Substitutions in a minibinder directed at a Pseudomonas Hpt domain

The target was an Hpt domain-containing protein from Pseudomonas aeruginosa.

Target sequence: MEAITGGEPAALQRLLETLLASSRDDRTRLAELLELADLQGVAELAHRIKGAARVVGSSLLVESCSCLEKACQNPSESSERIANLASSLEGRLSAFEISISTELAKL

Starting minibinder sequence: SEAPPRAMERAADEAWRLADDPDAEGLEELRNAALRRYLEQLRPVSEAHPGARETGEILLRLAVRMVRRSSPRMGLYAVAFFMRLYVHAARRQ

Predicted structure:
């Protein structure tokens, strides 16, 4: 994050605020898509989250998104496995949001 | 005609798809085109969602900074990422 903003406090704050809001909406959308059993939608969402994770440098998020995306695209994948991977991604997004909130509190 | 945030979202999705393609060529040109598209679409999006104008300008500045510090492929990812963030901010307004 700091490398992206060059240490500029106002830009860092705006980036973190926008990321926090975006991550919370992604968690809500993930739950909605799972409730609808829209696996194509879940895969598309995971793909977009994966891209954001690459930019911010979170390898754990990238891995979690990749696993979920691949599972949703595999016709032989059990619904239980998909639910477990989605729960794991939700947890990592929640942890990411806590980390962002902690950084925002220091500003 | 298409709403401005939707147009920017489509442009970001296109840039993302190109960045993901391991066989894509001309990544420097594609990255520059994506950045130009952000610049061009900033005004229509900010006019439709004036409360998000400052966010859009800040994120564009960050996108330029990251492009300067990154490989062409990472720069293309970054532009798409910042465009998506701006679309999100605009829709919340």
């Amino acid at each position: 994050m700091e490398a992206i903003t060059g240490g500029e406090p106002a830009a860092l704050q705006r980036l973190l605020e926008t990321l926090l809001a975006s991550s919370r909406d992604d968690r809500t959308r993930l739950a909605e898509l799972l409730e609808l059993a829209d696996l194509q939608g879940v895969a598309e969402l995971a793909h977009r989250i994966k891209g954001a994770a690459r930019v911010v440098g979170s390898s754990l998020l990238v891995e979690s998104c990749s696993c979920l995306e691949k599972a949703c695209q595999n016709p032989s994948e059990s619904s239980e496995r998909i639910a477990n991977l989605a729960s794991s991604l939700e947890g990592r997004l929640s942890a990411f949001e806590i980390s962002i909130s902690t950084e925002l509190a220091k500003l | 005609s298409e709403a401005p945030p939707r147009a920017m979202e489509r442009a970001a999705d296109e840039a993302w798809r190109l960045a993901d393609d391991p066989d894509a060529e001309g990544l420097e040109e594609l990255r520059n085109a994506a950045l130009r598209r952000y610049l061009e679409q900033l005004r229509p999006v900010s006019e439709a969602h004036p409360g998000a104008r400052e966010t859009g300008e800040i994120l564009l500045r960050l996108a330029v900074r990251m492009v300067r510090r990154s490989s062409p492929r990472m720069g293309l990812y970054a532009v798409a990422f910042f465009m998506r963030l701006y679309v999100h901010a605009a829709r919340r307004q």

Every structure and binding outcome described here was predicted by computation rather than measured.

The first candidate carried A11L in helix 1 of the binder and was predicted to bind more weakly than the starting design. The alanine had no consistent contact with the target, and with leucine the complex could not be modelled reliably. The larger side chain may have crowded the binder's own fold, but the contacts offered no explanation. The starting design remained the reference, the best design so far and the one on which the next candidate was built.

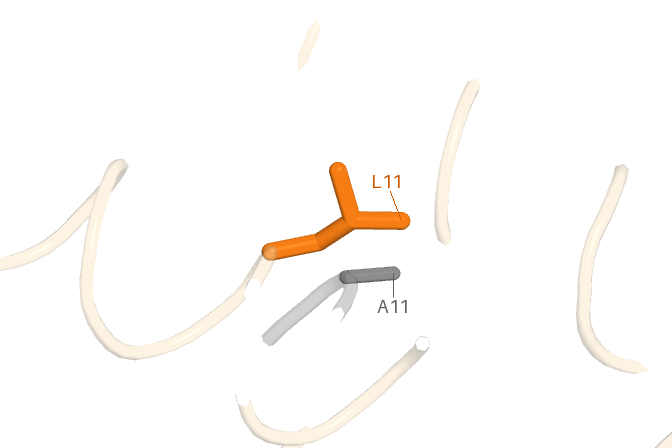
A11L is shown with the old side chain in gray and the new one in orange; target residues, blue in the close-ups, are too distant to be drawn here. In every panel, a dashed line is a polar contact in that particular model; some don't hold up in repeat predictions, and the text doesn't count them.

With L59Q, in helix 3, computed binding went down sharply. L59 had only grazed target L15, yet the glutamine variant had no dependable placement on the target. A leucine at the margin of an interface can also support the binder's core, and a polar amide would probably be a poor replacement in such surroundings. The leucine was kept.

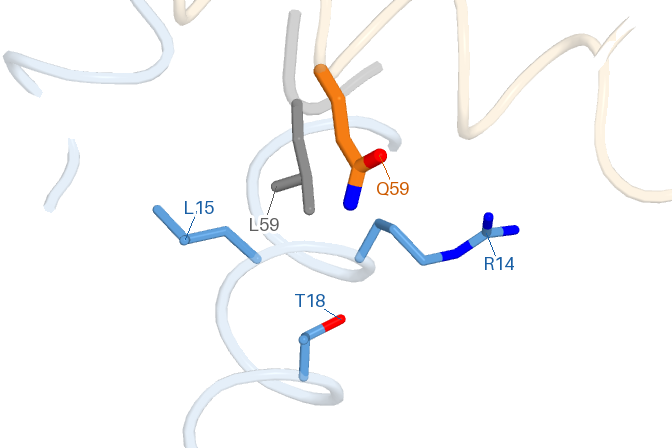
L59Q is superimposed on the reference pose beside target R14, L15 and T18.

The pair I58A/L85F changed helices 3 and 4 together and was expected to reduce affinity greatly. In the reference, I58 lay against target A11 and R14, and L85 against target T18 and L19. The candidate gave no convincing bound arrangement. Alanine may have left a hollow, or phenylalanine may have been too bulky, but the two effects could not be separated, and both substitutions were dropped.

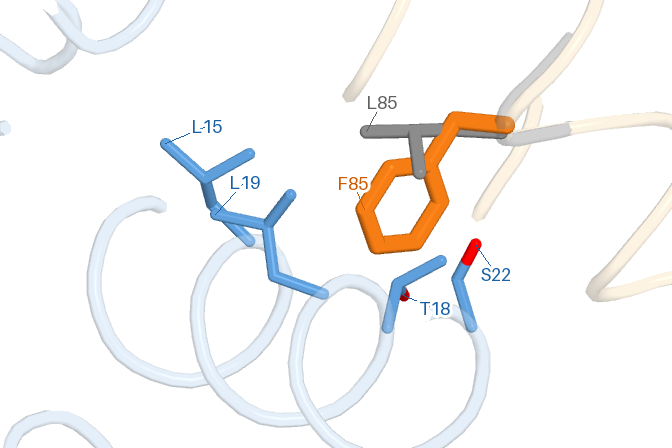
L85F is overlaid on the reference pose with target L15, T18, L19 and S22.

The candidate with L60G, in helix 3, was predicted to bind much more tightly. Neither leucine nor glycine made a lasting contact with the target, but binder F81, in helix 4, gained one with target M1. Glycine usually destabilizes a helix, so this result would have been hard to anticipate. Removing the side chain perhaps let the helices settle differently against the target. This candidate became the reference.

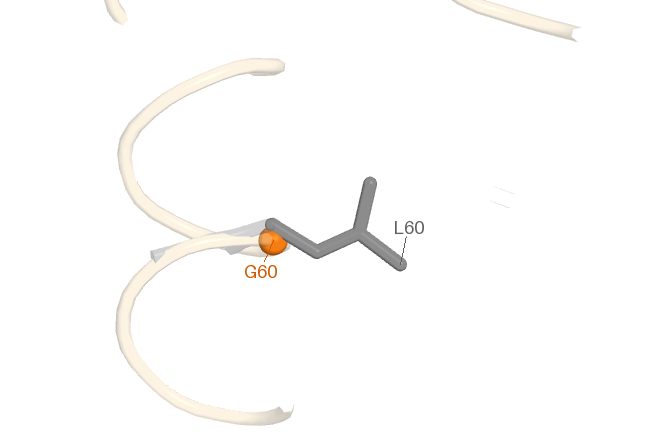
L60G is shown with no target residue near enough to be drawn.

Next came R65W/R84M, in helices 3 and 4, and computed binding fell steeply. R65 had rested against target I4, donated a hydrogen bond to its backbone and formed a salt bridge with target E8. R84 had lain against target R48 despite their shared positive charge. No reliable complex emerged for the candidate. Methionine should have removed that repulsion, so any benefit was presumably outweighed by the loss of the R65 interactions or the bulk of tryptophan, although R84M could itself have been harmful. Neither was retained.

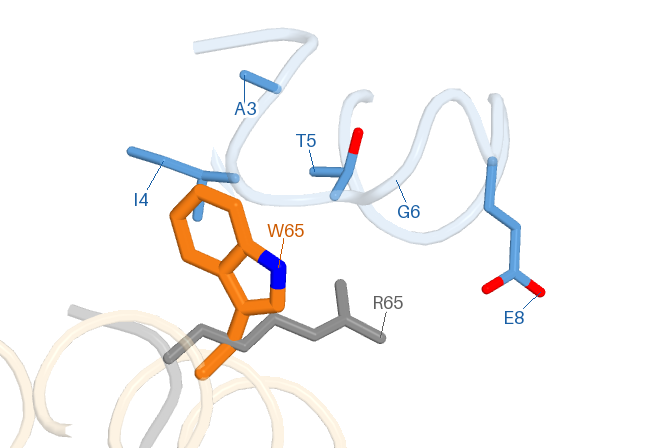
R65W is shown with target A3, I4, T5, G6 and E8.

R65Q/F81L, in the same two helices, was expected to reduce affinity. Q65 kept none of the arginine's contacts. The ring of F81 had reached a hydrophobic patch formed by target M1, L19, A52, V55 and V56, of which leucine reached only A52 and V55. Elsewhere, binder R69 gained a hydrogen bond to the backbone of target A3 and binder M74 met target R54 and V55, while binder M66 lost its contact with that valine. The new contacts apparently did not make up for the lost salt bridge and the less completely filled patch, and the reference stood.

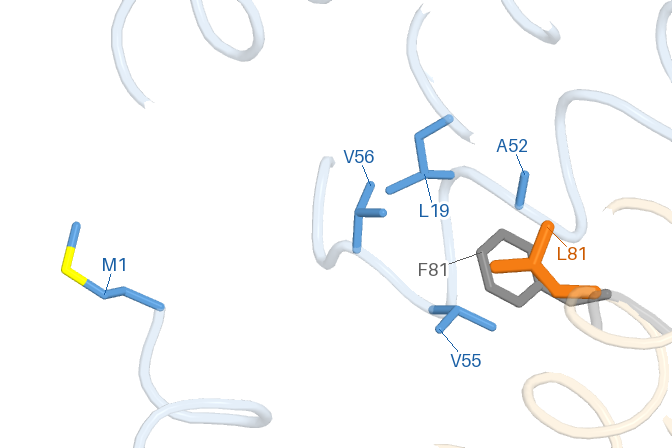
F81L is shown among target M1, L19, A52, V55 and V56.

The single substitution D20E, in helix 1, gave a candidate predicted to bind far more weakly. In the reference, D20 formed a hydrogen bond with target H47, whereas the glutamate variant could not be positioned with any certainty. Glutamate preserves the charge and adds one methylene group, so the extra reach or flexibility may have been unsuitable in this background. The candidate was set aside.

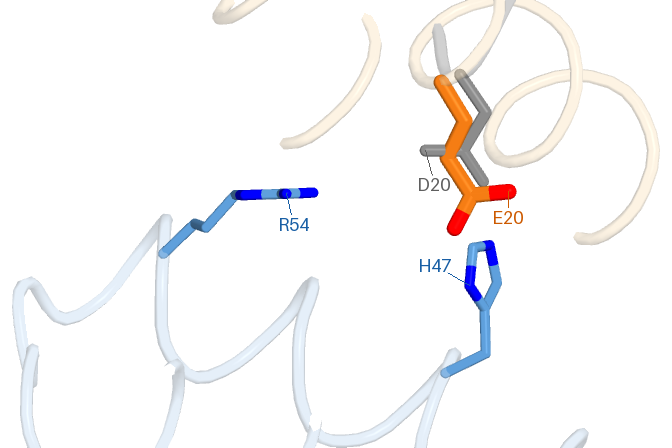
D20E is superimposed on the reference pose near target H47 and R54.

When the same substitution was combined with a loop change in D20E/S71P, computed binding went up. E20 formed a hydrogen bond with target H47, as aspartate had, and neither serine nor proline at position 71 engaged the target consistently. Because D20E alone had been unfavorable, the difference pointed to S71P, acting either independently or together with the glutamate. Proline restricts the backbone and may have steadied the loop between helices 3 and 4. Both substitutions passed into the new reference.

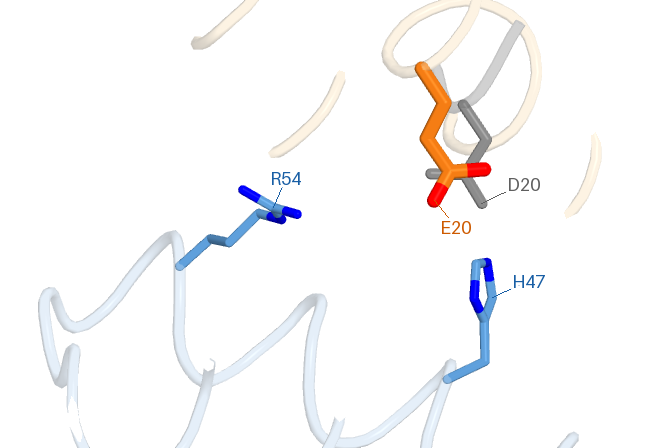
The D20E substitution of D20E/S71P is shown with target H47 and R54.

R69K, in helix 3, was expected to reduce affinity. The arginine had leaned on target A3, which the lysine scarcely reached. Both side chains are positive, so the length of arginine or its broad guanidinium group probably mattered more here than charge alone. R69 stayed.

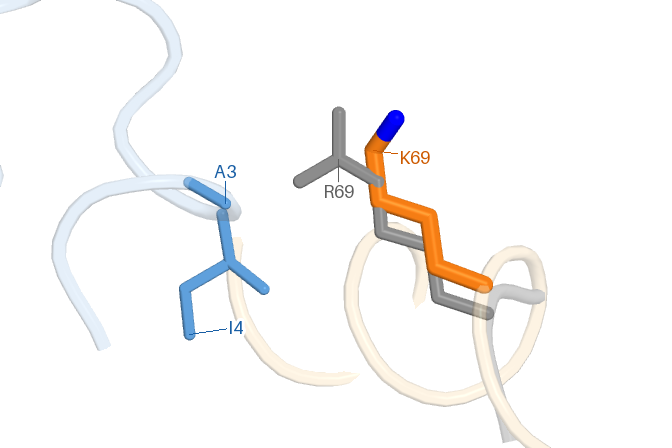
R69K is shown beside target A3 and I4.

The candidate carrying E54R/L59V, both in helix 3, was predicted to bind much more weakly. Binder E54 had lain along target R14 and formed a salt bridge with it, while L59 had brushed target L15. The variant yielded no trustworthy complex. Reversing the charge would set one arginine against another, a plausible cause, but valine is also shorter than leucine and less suited to a helix, and position 59 had already proved sensitive. The pair was discarded.

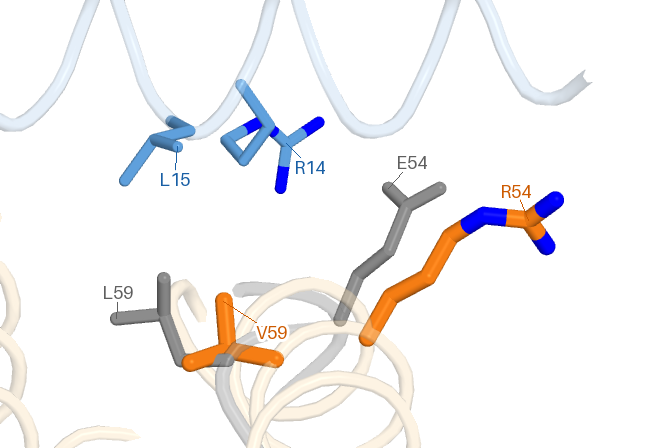
E54R/L59V is overlaid on the reference pose with target R14 and L15.

With L85I, in helix 4, computed binding went down markedly. Leucine had fitted against target T18 and L19, but its isomer left the binding arrangement uncertain. Isoleucine is similarly hydrophobic and branches closer to the backbone, which suggested that this site depended on side-chain shape. The reference kept L85.

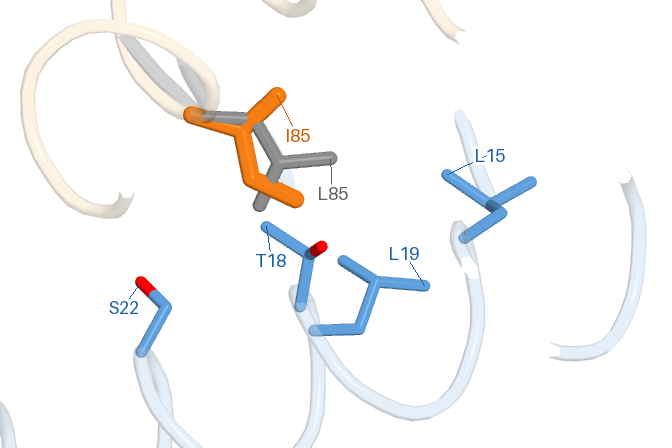
L85I is shown with target L15, T18, L19 and S22.

W16Q, in helix 1, was expected to enhance affinity greatly. Tryptophan had covered target H47, G51 and R54 and formed a hydrogen bond with the histidine. Glutamine touched only H47, with a hydrogen bond to its backbone. Around it, binder E20 came to rest against target H47, binder M74 against target V55 and binder Y77 against target G51, although binder R92 lost its salt bridge with target D25. The large indole may have held neighboring side chains away from the target, so that a slimmer residue allowed a closer overall fit. This candidate became the reference.

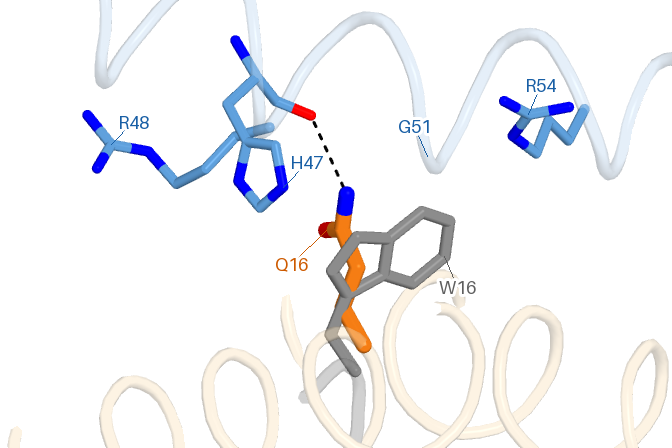
W16Q is shown with target H47, R48, G51 and R54.

Q16F/D23G, which altered the same position and a nearby loop, was predicted to bind more weakly. Phenylalanine contacted target H47 and G51 but could not supply glutamine's hydrogen bond, and position 23 had no persistent target contact in either form. Binder Y77 lost its hold on target G51, while the salt bridge from binder R92 to target D25 returned. This partial return to the tryptophan pattern suggested that an aromatic residue at 16 competed with Y77, though a more flexible loop could also have contributed. Neither change was kept.

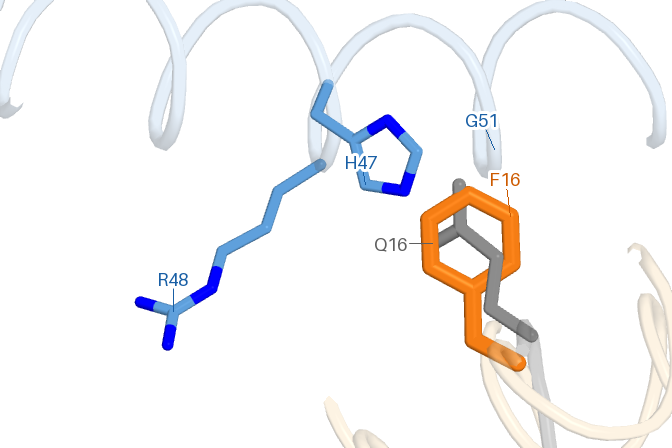
Q16F is shown beside target H47, R48 and G51.

For R65V/L85N, in helices 3 and 4, computed binding dropped a long way. Valine only skimmed target I4, giving up arginine's backbone hydrogen bond and its salt bridge with target E8. Asparagine still met target T18 and added a hydrogen bond to target S22, but lost target L19. The new polar contact was probably poor compensation for these losses, although the share of each substitution was unknown. The reference was unchanged.

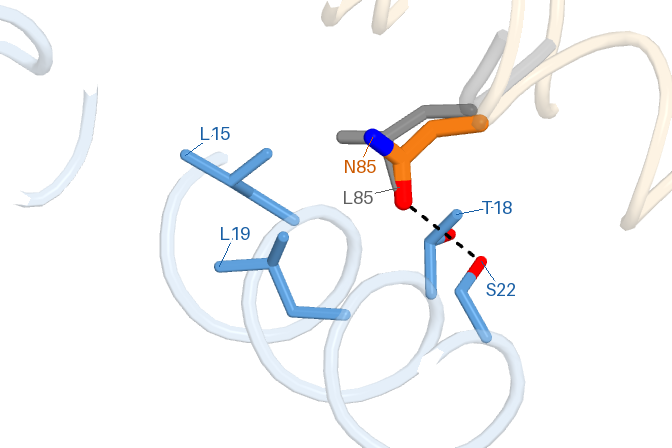
L85N is shown with target L15, T18, L19 and S22.

L62M, in helix 3, left computed binding about the same. Leucine had nestled against target I4, T5 and L15, and methionine kept the latter two while exchanging I4 for target A11. Binder R65 gained a hydrogen bond to the backbone of target T5, but both it and binder R61 lost their salt bridges with target E8. The site seemed to accept either hydrophobic side chain, with gains and losses roughly balanced. L62 was retained.

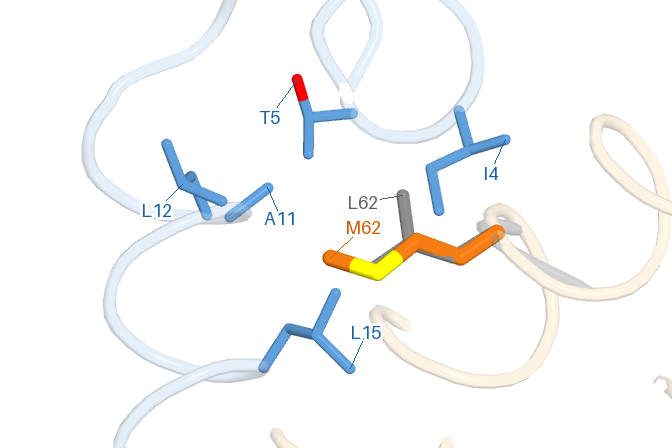
L62M is shown among target I4, T5, A11, L12 and L15.

The candidate with Y77F, in helix 4, was predicted to bind about as tightly as the reference. Phenylalanine preserved the ring's contacts with target G51 and R54 and lost only the hydrogen bond to that arginine. The ring therefore appeared to matter more than the hydroxyl, perhaps because water can satisfy an exposed arginine equally well. The reference kept its tyrosine.

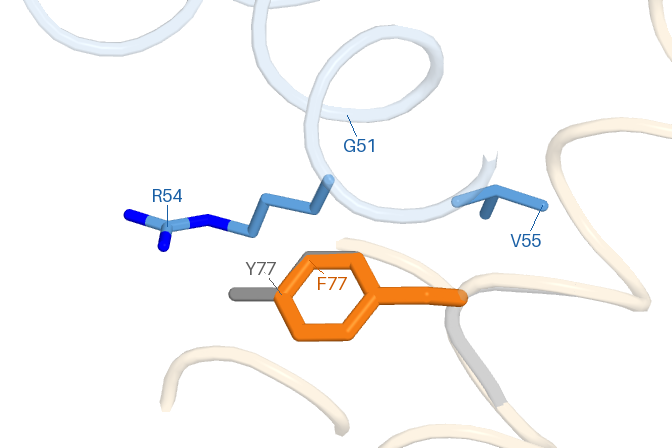
Y77F is shown with target G51, R54 and V55.

E20T, in helix 1, was expected to reduce affinity severely. Glutamate had both touched target H47 and formed a hydrogen bond with it, whereas threonine gave no well-defined complex. The short, branched, uncharged side chain may have failed to reach the histidine or may have disturbed the helix. Length alone could not account for this position, since aspartate had outperformed glutamate before the loop was changed. E20 remained.

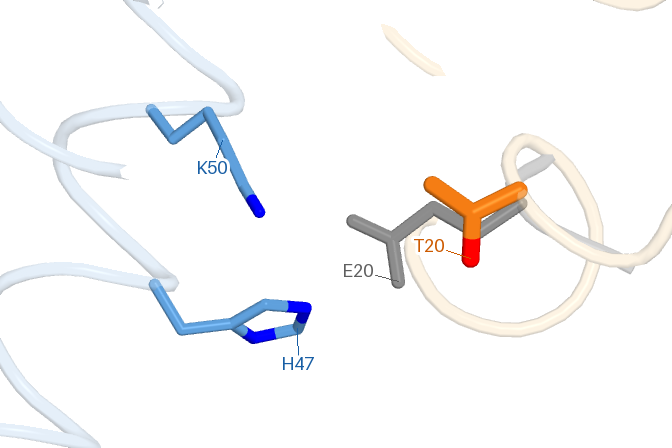
E20T is superimposed on the reference pose near target H47 and K50.

With A78D, in helix 4, computed binding went down steeply. The alanine had made only glancing contact with target V55, and the aspartate variant could not be placed reliably. A carboxylate beside this hydrophobic residue would probably lose water without gaining a partner, so even a lightly contacting position could be restrictive. The substitution was rejected.

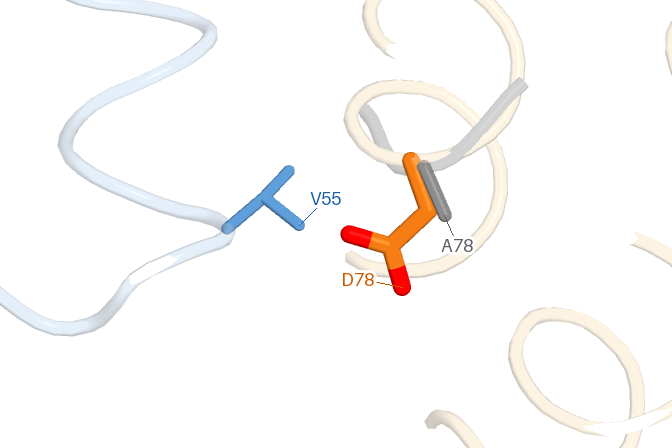
A78D is overlaid on the reference pose beside target V55.

The best design overall was therefore W16Q/D20E/L60G/S71P. It was predicted to bind much more tightly than the starting design, and its interface was modelled with confidence.

Final minibinder sequence: SEAPPRAMERAADEAQRLAEDPDAEGLEELRNAALRRYLEQLRPVSEAHPGARETGEILGRLAVRMVRRSPPRMGLYAVAFFMRLYVHAARRQ

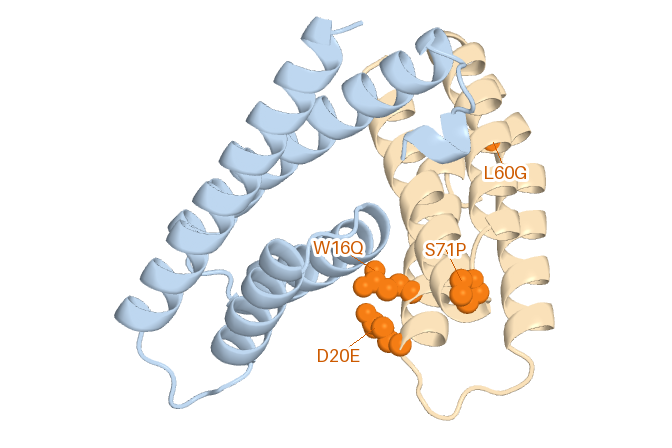
The whole final complex is shown with the target in pale blue, the binder in pale orange and the side chains of W16Q/D20E/L60G/S71P as orange spheres.

Taken together, the predictions favored a binder that presented closely fitting hydrophobic side chains from helices 3 and 4. Binder F81 spread an aromatic ring over target M1, L19, A52, V55 and V56, and binder position 85 called for the shape of leucine against target T18 and L19. Binder I58, L62, M66 and M74 extended this surface. Position 62 accepted leucine or methionine, and position 77 accepted tyrosine or phenylalanine over target G51 and R54.

Around that center, the favored design matched the target's polar groups. Binder E54 and T55 engaged target R14, binder R61 and R65 paired with target E8, and binder H88 formed a hydrogen bond with target D25. Next to target H47, the predictions preferred glutamine to an aromatic residue at binder position 16, and an acidic residue at 20, with glutamate favored only in the presence of P71. That proline and G60 appeared to help indirectly, since neither had a lasting contact with the target.

The predictions argued against polar or charged residues at binder positions 59 and 78, greater bulk at 11, lysine at 69, and branching close to the backbone at 20 and 85. Reversing the charge at binder position 54, shrinking I58 or F81, and replacing R65 also accompanied weaker computed binding, although these changes were tested only in pairs.